# Substitutions at the interface of a nanobody designed against GreB

The starting design was a nanobody modelled with its CDR2 and CDR3 loops against helices and adjoining loops of the transcription elongation factor GreB from Myxococcota.

Target sequence: MSNPNYITPAGARRLSEELGRLRSKDRPRTVQEVADAAAQGDRSENAEYIYGKRKLREIDRRMRYLTKRLESAMLVDPGQQRGNKVFFGATIDIEEESGARHTYQIVGEDETDSKSGKISWRSPVGRALLGKTAGDVVVVNRPVGDVELEILAVRYIPQVLPPRQPEPEVPVTADLDLSDDDDDDDDSEDDAS

Starting nanobody: QVQLVESGGGVVQTGDSLMLSCTVSGHTSKIQSMGWFRQTPRKQREFVAAIALLIDYPIYGNSVKGRFTVSRDNAKNMVYLRMNSLKPEDTAVYFCAVNSNGNLRFRSEEYYTYWGQGTQVTVSS

Here is the predicted structure of the unmutated complex.
Amino acid sequence: MSNPNYITPAGARRLSEELGRLRSKDRPRTVQEVADAAAQGDRSENAEYIYGKRKLREIDRRMRYLTKRLESAMLVDPGQQRGNKVFFGATIDIEEESGARHTYQIVGEDETDSKSGKISWRSPVGRALLGKTAGDVVVVNRPVGDVELEILAVRYIPQVLPPRQPEPEVPVTADLDLSDDDDDDDDSEDDAS
Amino acid sequence: QVQLVESGGGVVQTGDSLMLSCTVSGHTSKIQSMGWFRQTPRKQREFVAAIALLIDYPIYGNSVKGRFTVSRDNAKNMVYLRMNSLKPEDTAVYFCAVNSNGNLRFRSEEYYTYWGQGTQVTVSS
Repeated sequence: MSNPNYITPAGARRLSEELGRLRSKDRPRTVQEVADAAAQGDRSENAEYIYGKRKLREIDRRMRYLTKRLESAMLVDPGQQRGNKVFFGATIDIEEESGARHTYQIVGEDETDSKSGKISWRSPVGRALLGKTAGDVVVVNRPVGDVELEILAVRYIPQVLPPRQPEPEVPVTADLDLSDDDDDDDDSEDDAS
Repeated sequence: QVQLVESGGGVVQTGDSLMLSCTVSGHTSKIQSMGWFRQTPRKQREFVAAIALLIDYPIYGNSVKGRFTVSRDNAKNMVYLRMNSLKPEDTAVYFCAVNSNGNLRFRSEEYYTYWGQGTQVTVSS
């Protein structure tokens, strides 16, 4: 079953800004650091060179990951949503059996933040809330035990994004290929994001 | 019910710059992204550039990266393609297109819902 990679405008902006920063700032700086270290005599004994090469590989891996996530994303603007049911982008006020109240927002997997109440539409809480409306009571199965939640309100809050700052141009010499250090140590490395 | 009109095409020489404009009118509230494509008589339509409007995110085709810039004027519902360092192989009919379904697959022409009529750019040697 093919599930879309849903994301809000704010989440997509955050990913694209990280990608831009990596592309226009972090990578060129790291390439220069590797080049400066390579000007030393013995590359195999130069900790700055070895460290810089590893850092460059990490940057490139992160850039590839972010590019794939953005190009596979389906942008869902909360300000374009209608109705009183919980769908992607909804902001939901809930009450637990204990009387404790929380506010959640249903967001994409790439933009979750437990401290601000941004929960994945694929999480146990997110899945239990989808399709429900105010007054509904849901049971959420969690590893630490089941919890009963009452939905108090469902609303959709438009996201207004400030203008994006232009990405500076990358110098032509910033694309340094150091293939003489052919290292295959990240064959099975998974992205922890 | 979205209408697109390209402008700014013309005949220029190798090395020149040119700016194309795309005016968008009609029911524009759901437009998520805008793209530029180009077509020569003997080749399939080629992705040139695109911008995700809600997040102001540009993407470029490999053959134009570093030479072309896509931008938007929010107040005028216009999108621009600034083309620098033009080459004879940039000669084509340039089309703007819009995507209203939220999909960020900018490079695929099948995801664009509305298309302009195109404007000719000719770069002589």

All structures and binding outcomes here are predictions, with no experimental measurements behind them. Residues are numbered sequentially along each chain, not by an antibody scheme.

In CDR2, Leu54 lay against target Leu75 and Asp77, while Ile55 nestled among target Pro9, Ala12 and Arg13, its backbone hydrogen bonding to that arginine. Binder Asp56 rested on target Arg164, and binder Tyr57 on target Ser16 and Leu70. In CDR3, Gly102 and Leu104 formed main-chain hydrogen bonds with target Leu75 and Ala73, respectively, and Arg107 made a salt bridge with target Glu71. This design was the first template, the term used for the best design at each stage.

## Lys30→Leu and Ile55→Val

Combining Lys30→Leu in CDR1 with Ile55→Val in CDR2 sharply decreased predicted affinity. Lys30 had only grazed target Gln80, whereas Ile55 had sat against a target helix. The variant could not be placed reliably. Valine's shorter side chain may have loosened the helix contact, but the two effects were not separated.

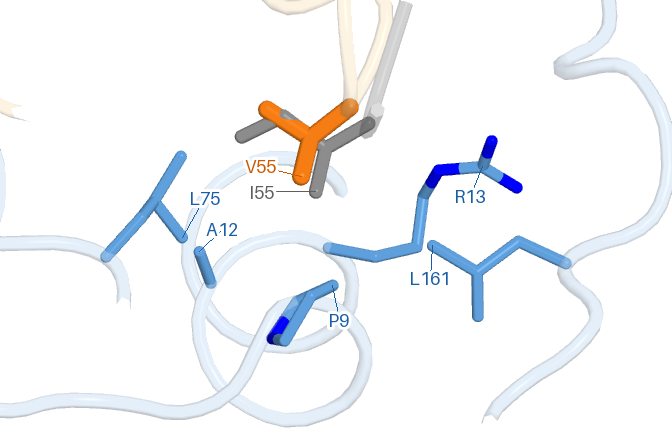
Ile55→Val beside target Pro9, Ala12 and Arg13, with the old side chain in gray, the new in orange and target residues in blue. These views use one predicted model apiece and draw its polar contacts as dashes; the discussion ignores those that don't recur across predictions.

## Arg107→Leu

Arg107→Leu in CDR3 was predicted to be severely damaging. Leucine could not replace the salt bridge to target Glu71, and no dependable binding mode emerged, suggesting that the charge pair helped anchor the loop.

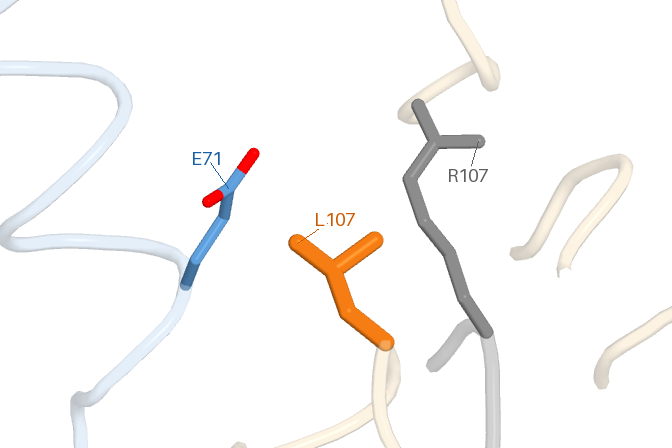
Arg107→Leu beside target Glu71.

## Asp56→Glu

Predicted binding was improved by Asp56→Glu in CDR2. Aspartate had simply rested against target Arg164; glutamate kept that contact and added hydrogen bonds, through its own backbone and to the arginine's backbone. Binder Ile59 also met target Glu71. The extra methylene probably gave the acid a more suitable reach. This design became the template.

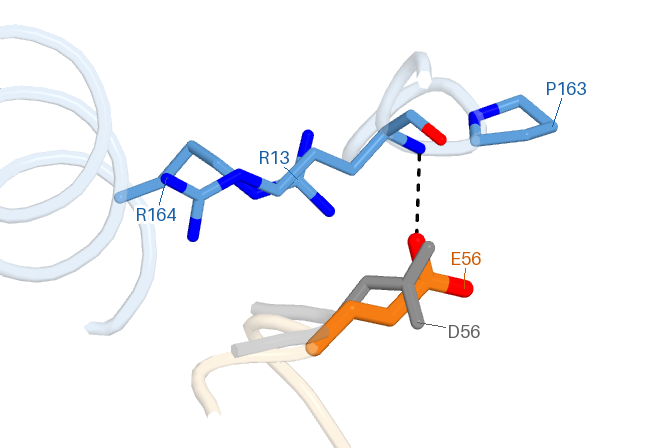
Asp56→Glu with target Arg13, Pro163 and Arg164.

## Leu104→Pro

With Leu104→Pro in CDR3, predicted affinity was much lower. In the template, leucine touched target Ala73 and Leu75 and shared a main-chain hydrogen bond with Ala73. Proline lacks an amide hydrogen and restricts the backbone, either of which could explain why no convincing complex was obtained.

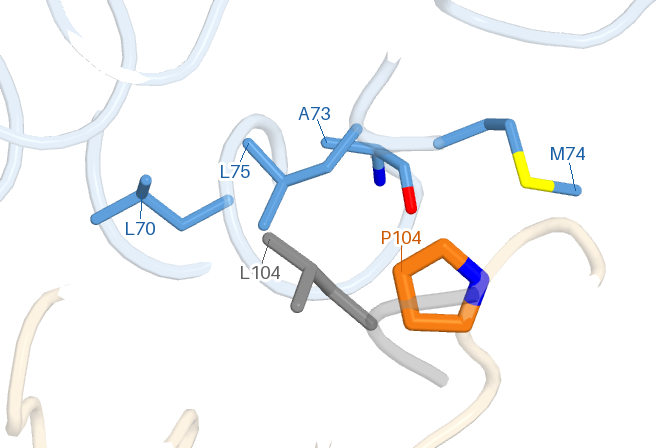
Leu104→Pro laid onto the template's pose, near target Leu70, Ala73, Met74 and Leu75.

## Leu104→Phe

Leu104→Phe reduced predicted binding. Phenylalanine preserved the hydrogen bond and packing with target Ala73 but leaned on target Leu70 instead of Leu75, and binder Ile59 lost contact with target Glu71. Hydrophobicity alone seemed insufficient here, with the flat ring fitting less well than branched leucine.

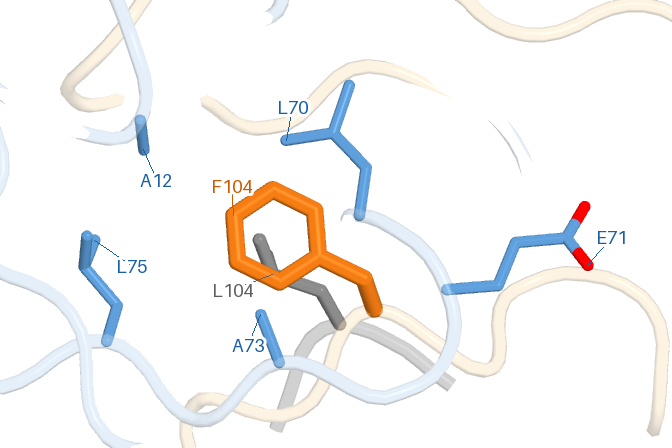
Leu104→Phe among target Leu70, Glu71, Ala73 and Leu75.

## Leu54→Gln

Predicted affinity increased with Leu54→Gln in CDR2. In this template, leucine lay against target Pro9. Glutamine retained that contact and added a hydrogen bond to target Asp77, so its amide appeared to suit a site where a nonpolar ring adjoined an acid. The substitution was carried forward.

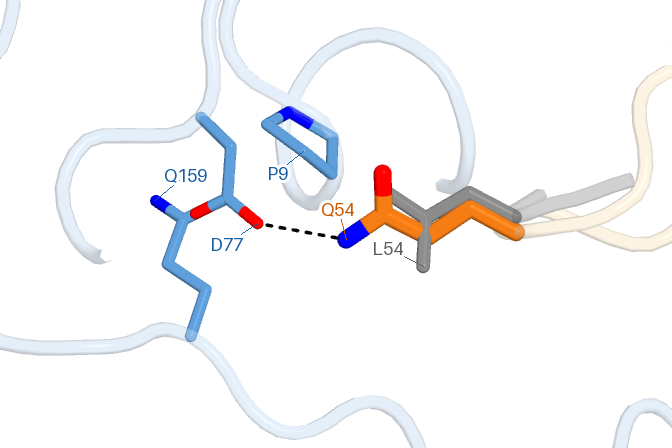
Leu54→Gln with target Pro9, Asp77 and Gln159.

## Tyr57→Trp and Pro58→Asp

The CDR2 pair Tyr57→Trp and Pro58→Asp was predicted to be advantageous. Tryptophan covered the same target residues as tyrosine, Ser16, Leu19 and Leu70, and binder position 58 made no persistent contact before or after. The larger ring may have covered this mostly nonpolar patch better, or removing proline may have relaxed the loop; the contacts did not distinguish these explanations. Both substitutions entered the template.

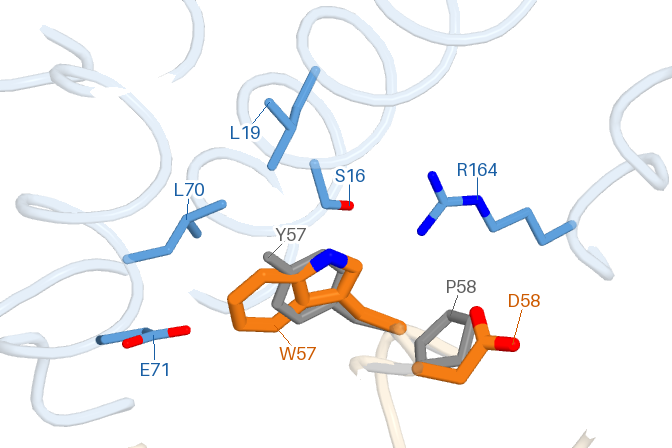
Tyr57→Trp and Pro58→Asp with target Ser16, Leu19 and Leu70.

## Trp57→Ser and Gly102→Ile

Predicted binding was greatly reduced by Trp57→Ser in CDR2 together with Gly102→Ile in CDR3. The nanobody's placement became uncertain. Serine was probably too small to cover target Ser16, Leu19 and Leu70, while isoleucine may have strained the backbone where glycine had paired with target Leu75. Either could have accounted for the loss.

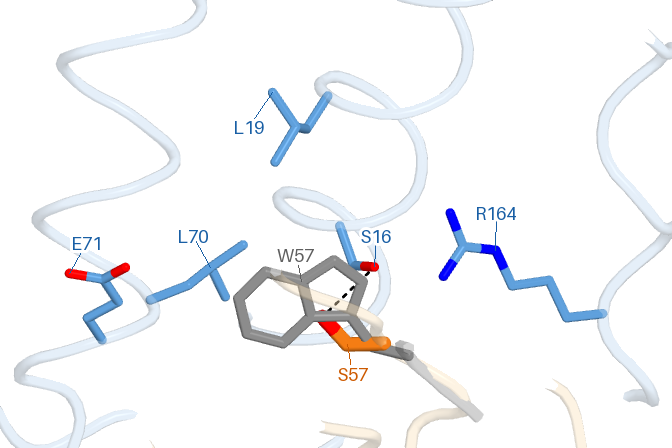
Trp57→Ser facing target Ser16, Leu19 and Leu70.

## Leu104→Val

The design carrying Leu104→Val had far lower predicted affinity. The nanobody shifted, and Val104 bonded to the backbone of target Leu75 instead of Ala73, displacing binder Gly102 from that role. Binder Ile55, Asn103 and Phe106 found new contacts with target Ser16, Asp77 and Leu75, respectively, without compensating. A shorter, β-branched side chain apparently could not hold the original backbone alignment.

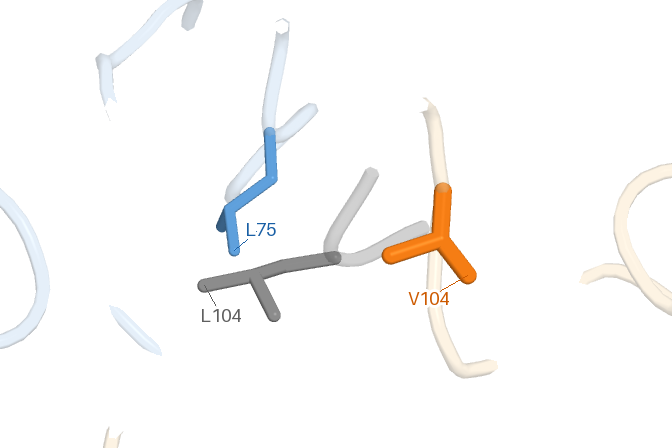
Leu104→Val near target Leu75, with the template laid onto the new pose.

## Gln54→Tyr

Gln54→Tyr in CDR2 was predicted to be damaging. Tyrosine spread across target Pro9, Asp77 and Leu161 and bonded to the backbone of target Gln159, but gave up glutamine's hydrogen bond to Asp77. That polar interaction may have been worth more than the broader contact.

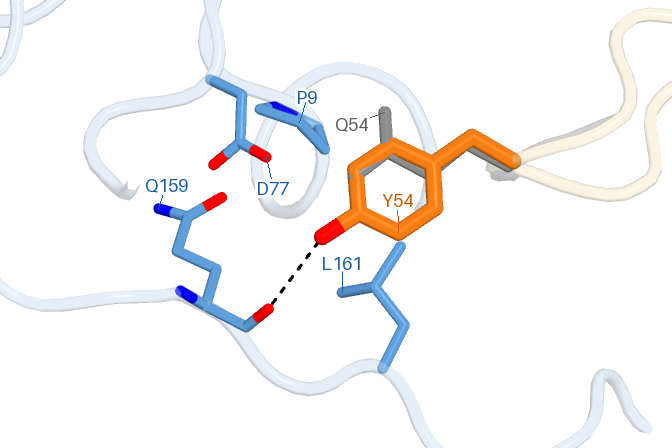
Gln54→Tyr with target Pro9, Asp77, Gln159 and Leu161.

## Glu56→Gln and Leu104→Asn

When Glu56→Gln was combined with Leu104→Asn, predicted affinity decreased steeply. In the template, Glu56 now formed a salt bridge with target Arg13 besides its bonds to Arg164, and Leu104 lay against target Ala73 and Leu75. The variant had no reliable pose, plausibly because it lost a charge in CDR2, a hydrophobic side chain in CDR3, or both.

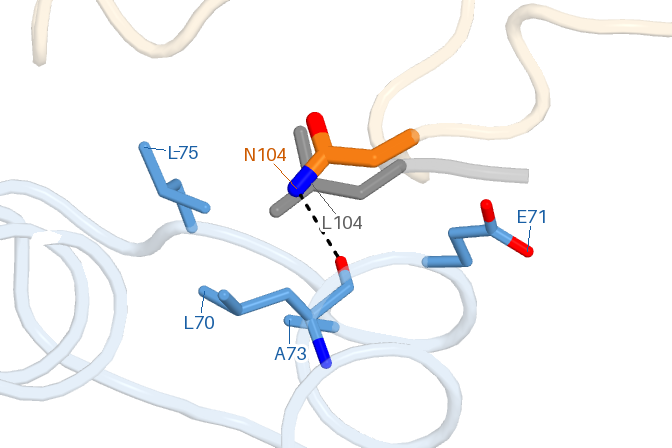
Leu104→Asn among target Leu70, Glu71, Ala73 and Leu75.

## Leu104→Gln and Arg107→Ser

Together, Leu104→Gln and Arg107→Ser in CDR3 were predicted to be highly damaging. Serine made no lasting contact in place of the salt bridge to target Glu71. The nanobody moved much as it had with Val104, and Gln104 took over Gly102's backbone bond to target Leu75. Binder Ile55 left target Pro9, and new interactions, including a salt bridge from framework Lys65 to target Glu71, did not offset the losses.

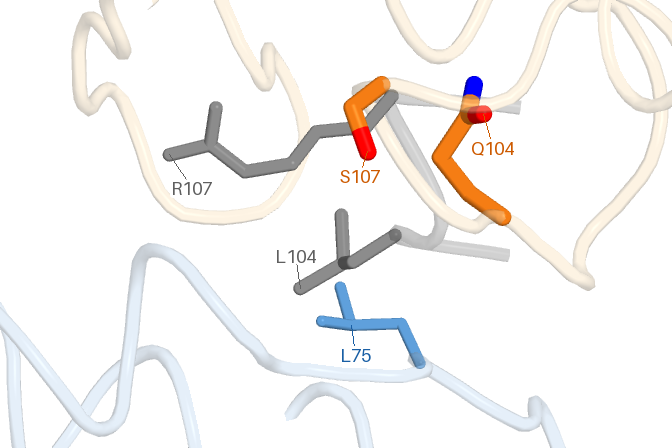
Leu104→Gln and Arg107→Ser with target Leu75, the template laid onto the new pose.

## Ile55→Leu

Predicted affinity was lower with Ile55→Leu in CDR2. Leucine kept the contacts with target Pro9, Ala12 and Arg13, but its neighbours adjusted: Glu56 lost the bond from its backbone to target Arg164, and Trp57 exchanged target Leu19 for Arg164. Isoleucine's branching may have fitted the helix better, although the contacts gave no clear explanation.

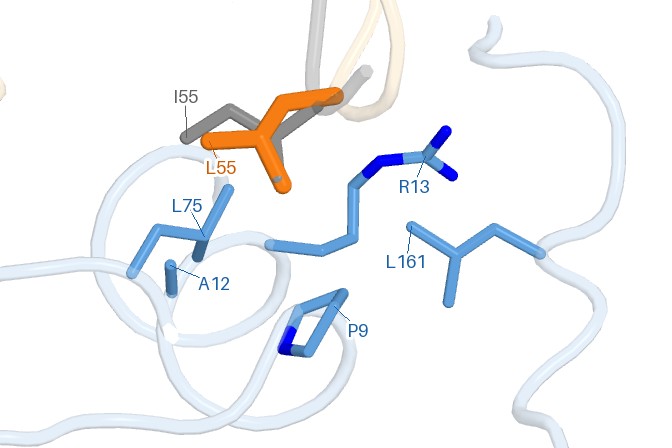
Ile55→Leu against target Pro9, Ala12 and Arg13.

## Ala52→Ile and Thr113→Ser

Ala52→Ile in CDR2 and Thr113→Ser in CDR3 jointly improved predicted binding. Neither position consistently touched the target before or after. Binder Phe106 gained contact with target Glu71, while Glu56 and Trp57 adjusted just as they had with Leu55, so those adjustments alone could explain neither outcome. An indirect effect on loop shape was possible. Both substitutions were retained in the template.

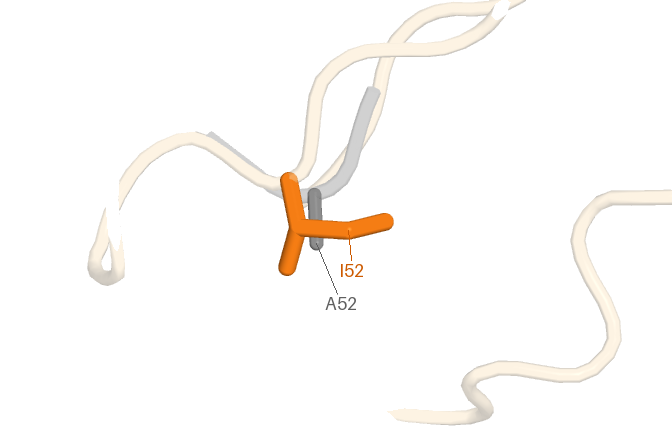
Ala52→Ile, with no target residue close enough to be drawn.

## Glu56→Lys and Asn103→Phe

Pairing Glu56→Lys in CDR2 with Asn103→Phe in CDR3 decreased predicted affinity. Lysine still touched target Arg164 but lost the hydrogen bond to its backbone and the salt bridge with target Arg13. Phenylalanine settled against target Met74, binder Trp57 regained target Leu19, and binder Leu104 lost its packing against target Ala73. A positive charge near the target's arginines seemed the likelier cause.

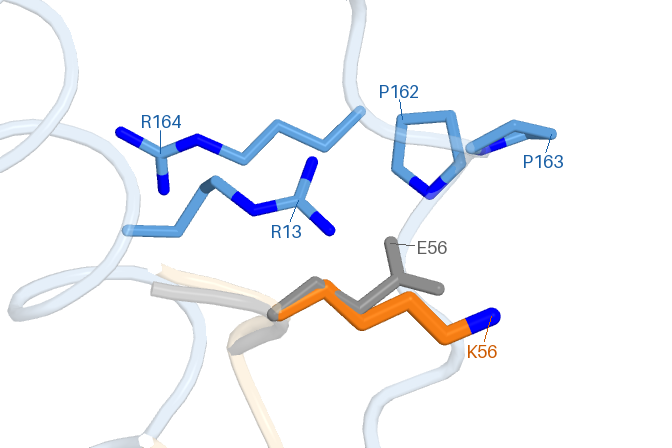
Glu56→Lys with target Arg13, Pro162, Pro163 and Arg164.

## Asn103→Phe and Arg105→Lys

Predicted binding was essentially unchanged by Asn103→Phe with Arg105→Lys in CDR3. Asparagine had only brushed target Ala73 and Met74, whereas phenylalanine lay against target Pro4 and Met74. Lysine, like arginine, scarcely reached target Glu71. The tolerance of Phe103 here pointed further to Lys56 as the liability in the preceding design. The template was kept.

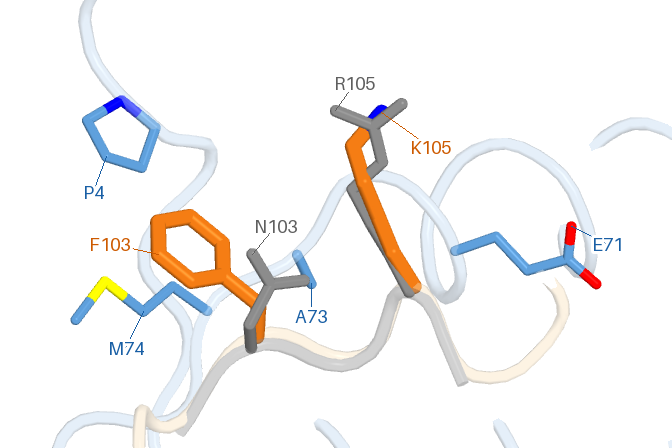
Asn103→Phe and Arg105→Lys with target Pro4, Glu71, Ala73 and Met74.

## Arg107→His

Arg107→His gave lower predicted affinity. Histidine stayed against target Glu71 but formed no salt bridge. Being shorter and mostly uncharged at neutral pH, it probably could not stand in for arginine, consistent with the larger loss predicted for leucine.

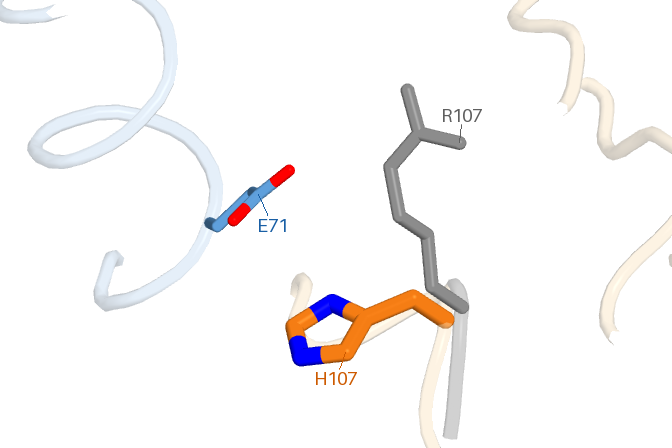
Arg107→His beside target Glu71.

## Trp57→Phe

Trp57→Phe in CDR2 was predicted to be tolerated, with little net change. Phenylalanine kept the contacts with target Ser16, Leu70 and Arg164 and added Leu19 and Arg23. Binder Asp58 gained a salt bridge and a backbone hydrogen bond with target Arg23 but approached the like-charged target Glu167, perhaps cancelling the benefit. Tryptophan remained in the template.

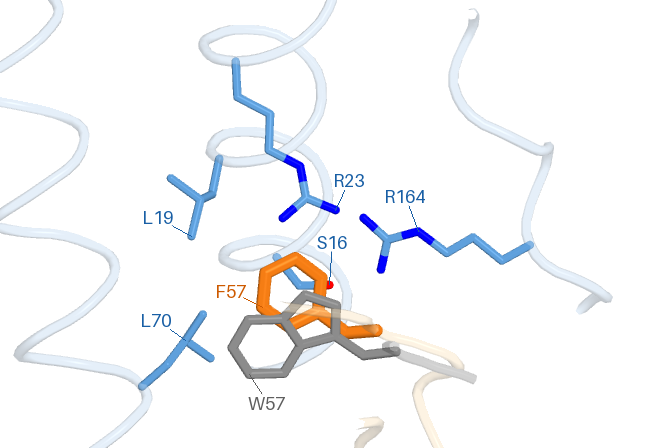
Trp57→Phe among target Ser16, Leu19, Arg23, Leu70 and Arg164.

## The resulting design and the preferences of GreB

The best design carried Ala52→Ile, Leu54→Gln, Asp56→Glu, Tyr57→Trp, Pro58→Asp and Thr113→Ser. Its predicted affinity was much higher than that of the starting design, and its interface was modelled with confidence, although framework Lys65 lay near the like-charged target Arg23.

Final nanobody: QVQLVESGGGVVQTGDSLMLSCTVSGHTSKIQSMGWFRQTPRKQREFVAAIILQIEWDIYGNSVKGRFTVSRDNAKNMVYLRMNSLKPEDTAVYFCAVNSNGNLRFRSEEYYSYWGQGTQVTVSS

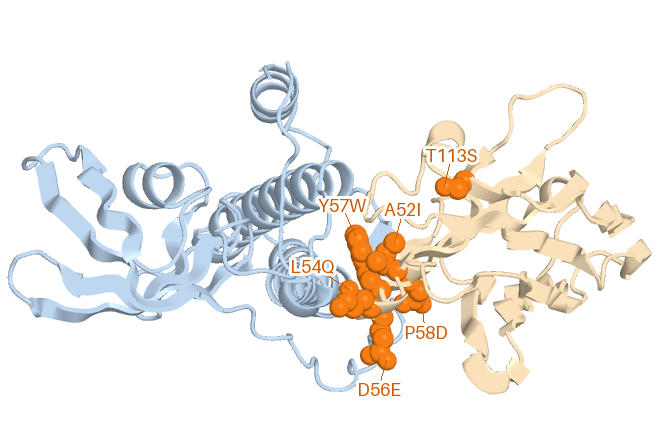
The final complex, with the target in pale blue, the binder in pale orange and side chains that differ from the start as orange spheres.

In CDR2, the predictions favored alternating polar and nonpolar side chains. Gln54 supplied a hydrogen bond to target Asp77, Ile55 fitted against target Pro9, Ala12 and Arg13, and Glu56 offered an acid long enough to engage target Arg13 and Arg164. An aromatic ring at binder position 57 covered target Ser16 and Leu70, with tryptophan and phenylalanine serving about equally.

In CDR3, they favored preserving the backbone pairing of Gly102 and Leu104 with target Leu75 and Ala73, and the salt bridge from Arg107 to target Glu71. Every design that replaced Leu104 or Arg107 had lower predicted affinity. Binder positions 103 and 105 appeared more permissive, and the joint gain at positions 52 and 113 suggested that residues outside the contact surface also mattered.

The predictions argued against reshaping Ile55 or Leu104, removing the charge of Arg107, or placing tyrosine at binder position 54. Less directly, since the substitutions came in pairs, they disfavored losing the acid at 56, shrinking the side chain at 57 or adding bulk at 102. Overall, they rewarded matched shape and charge more consistently than additional contact.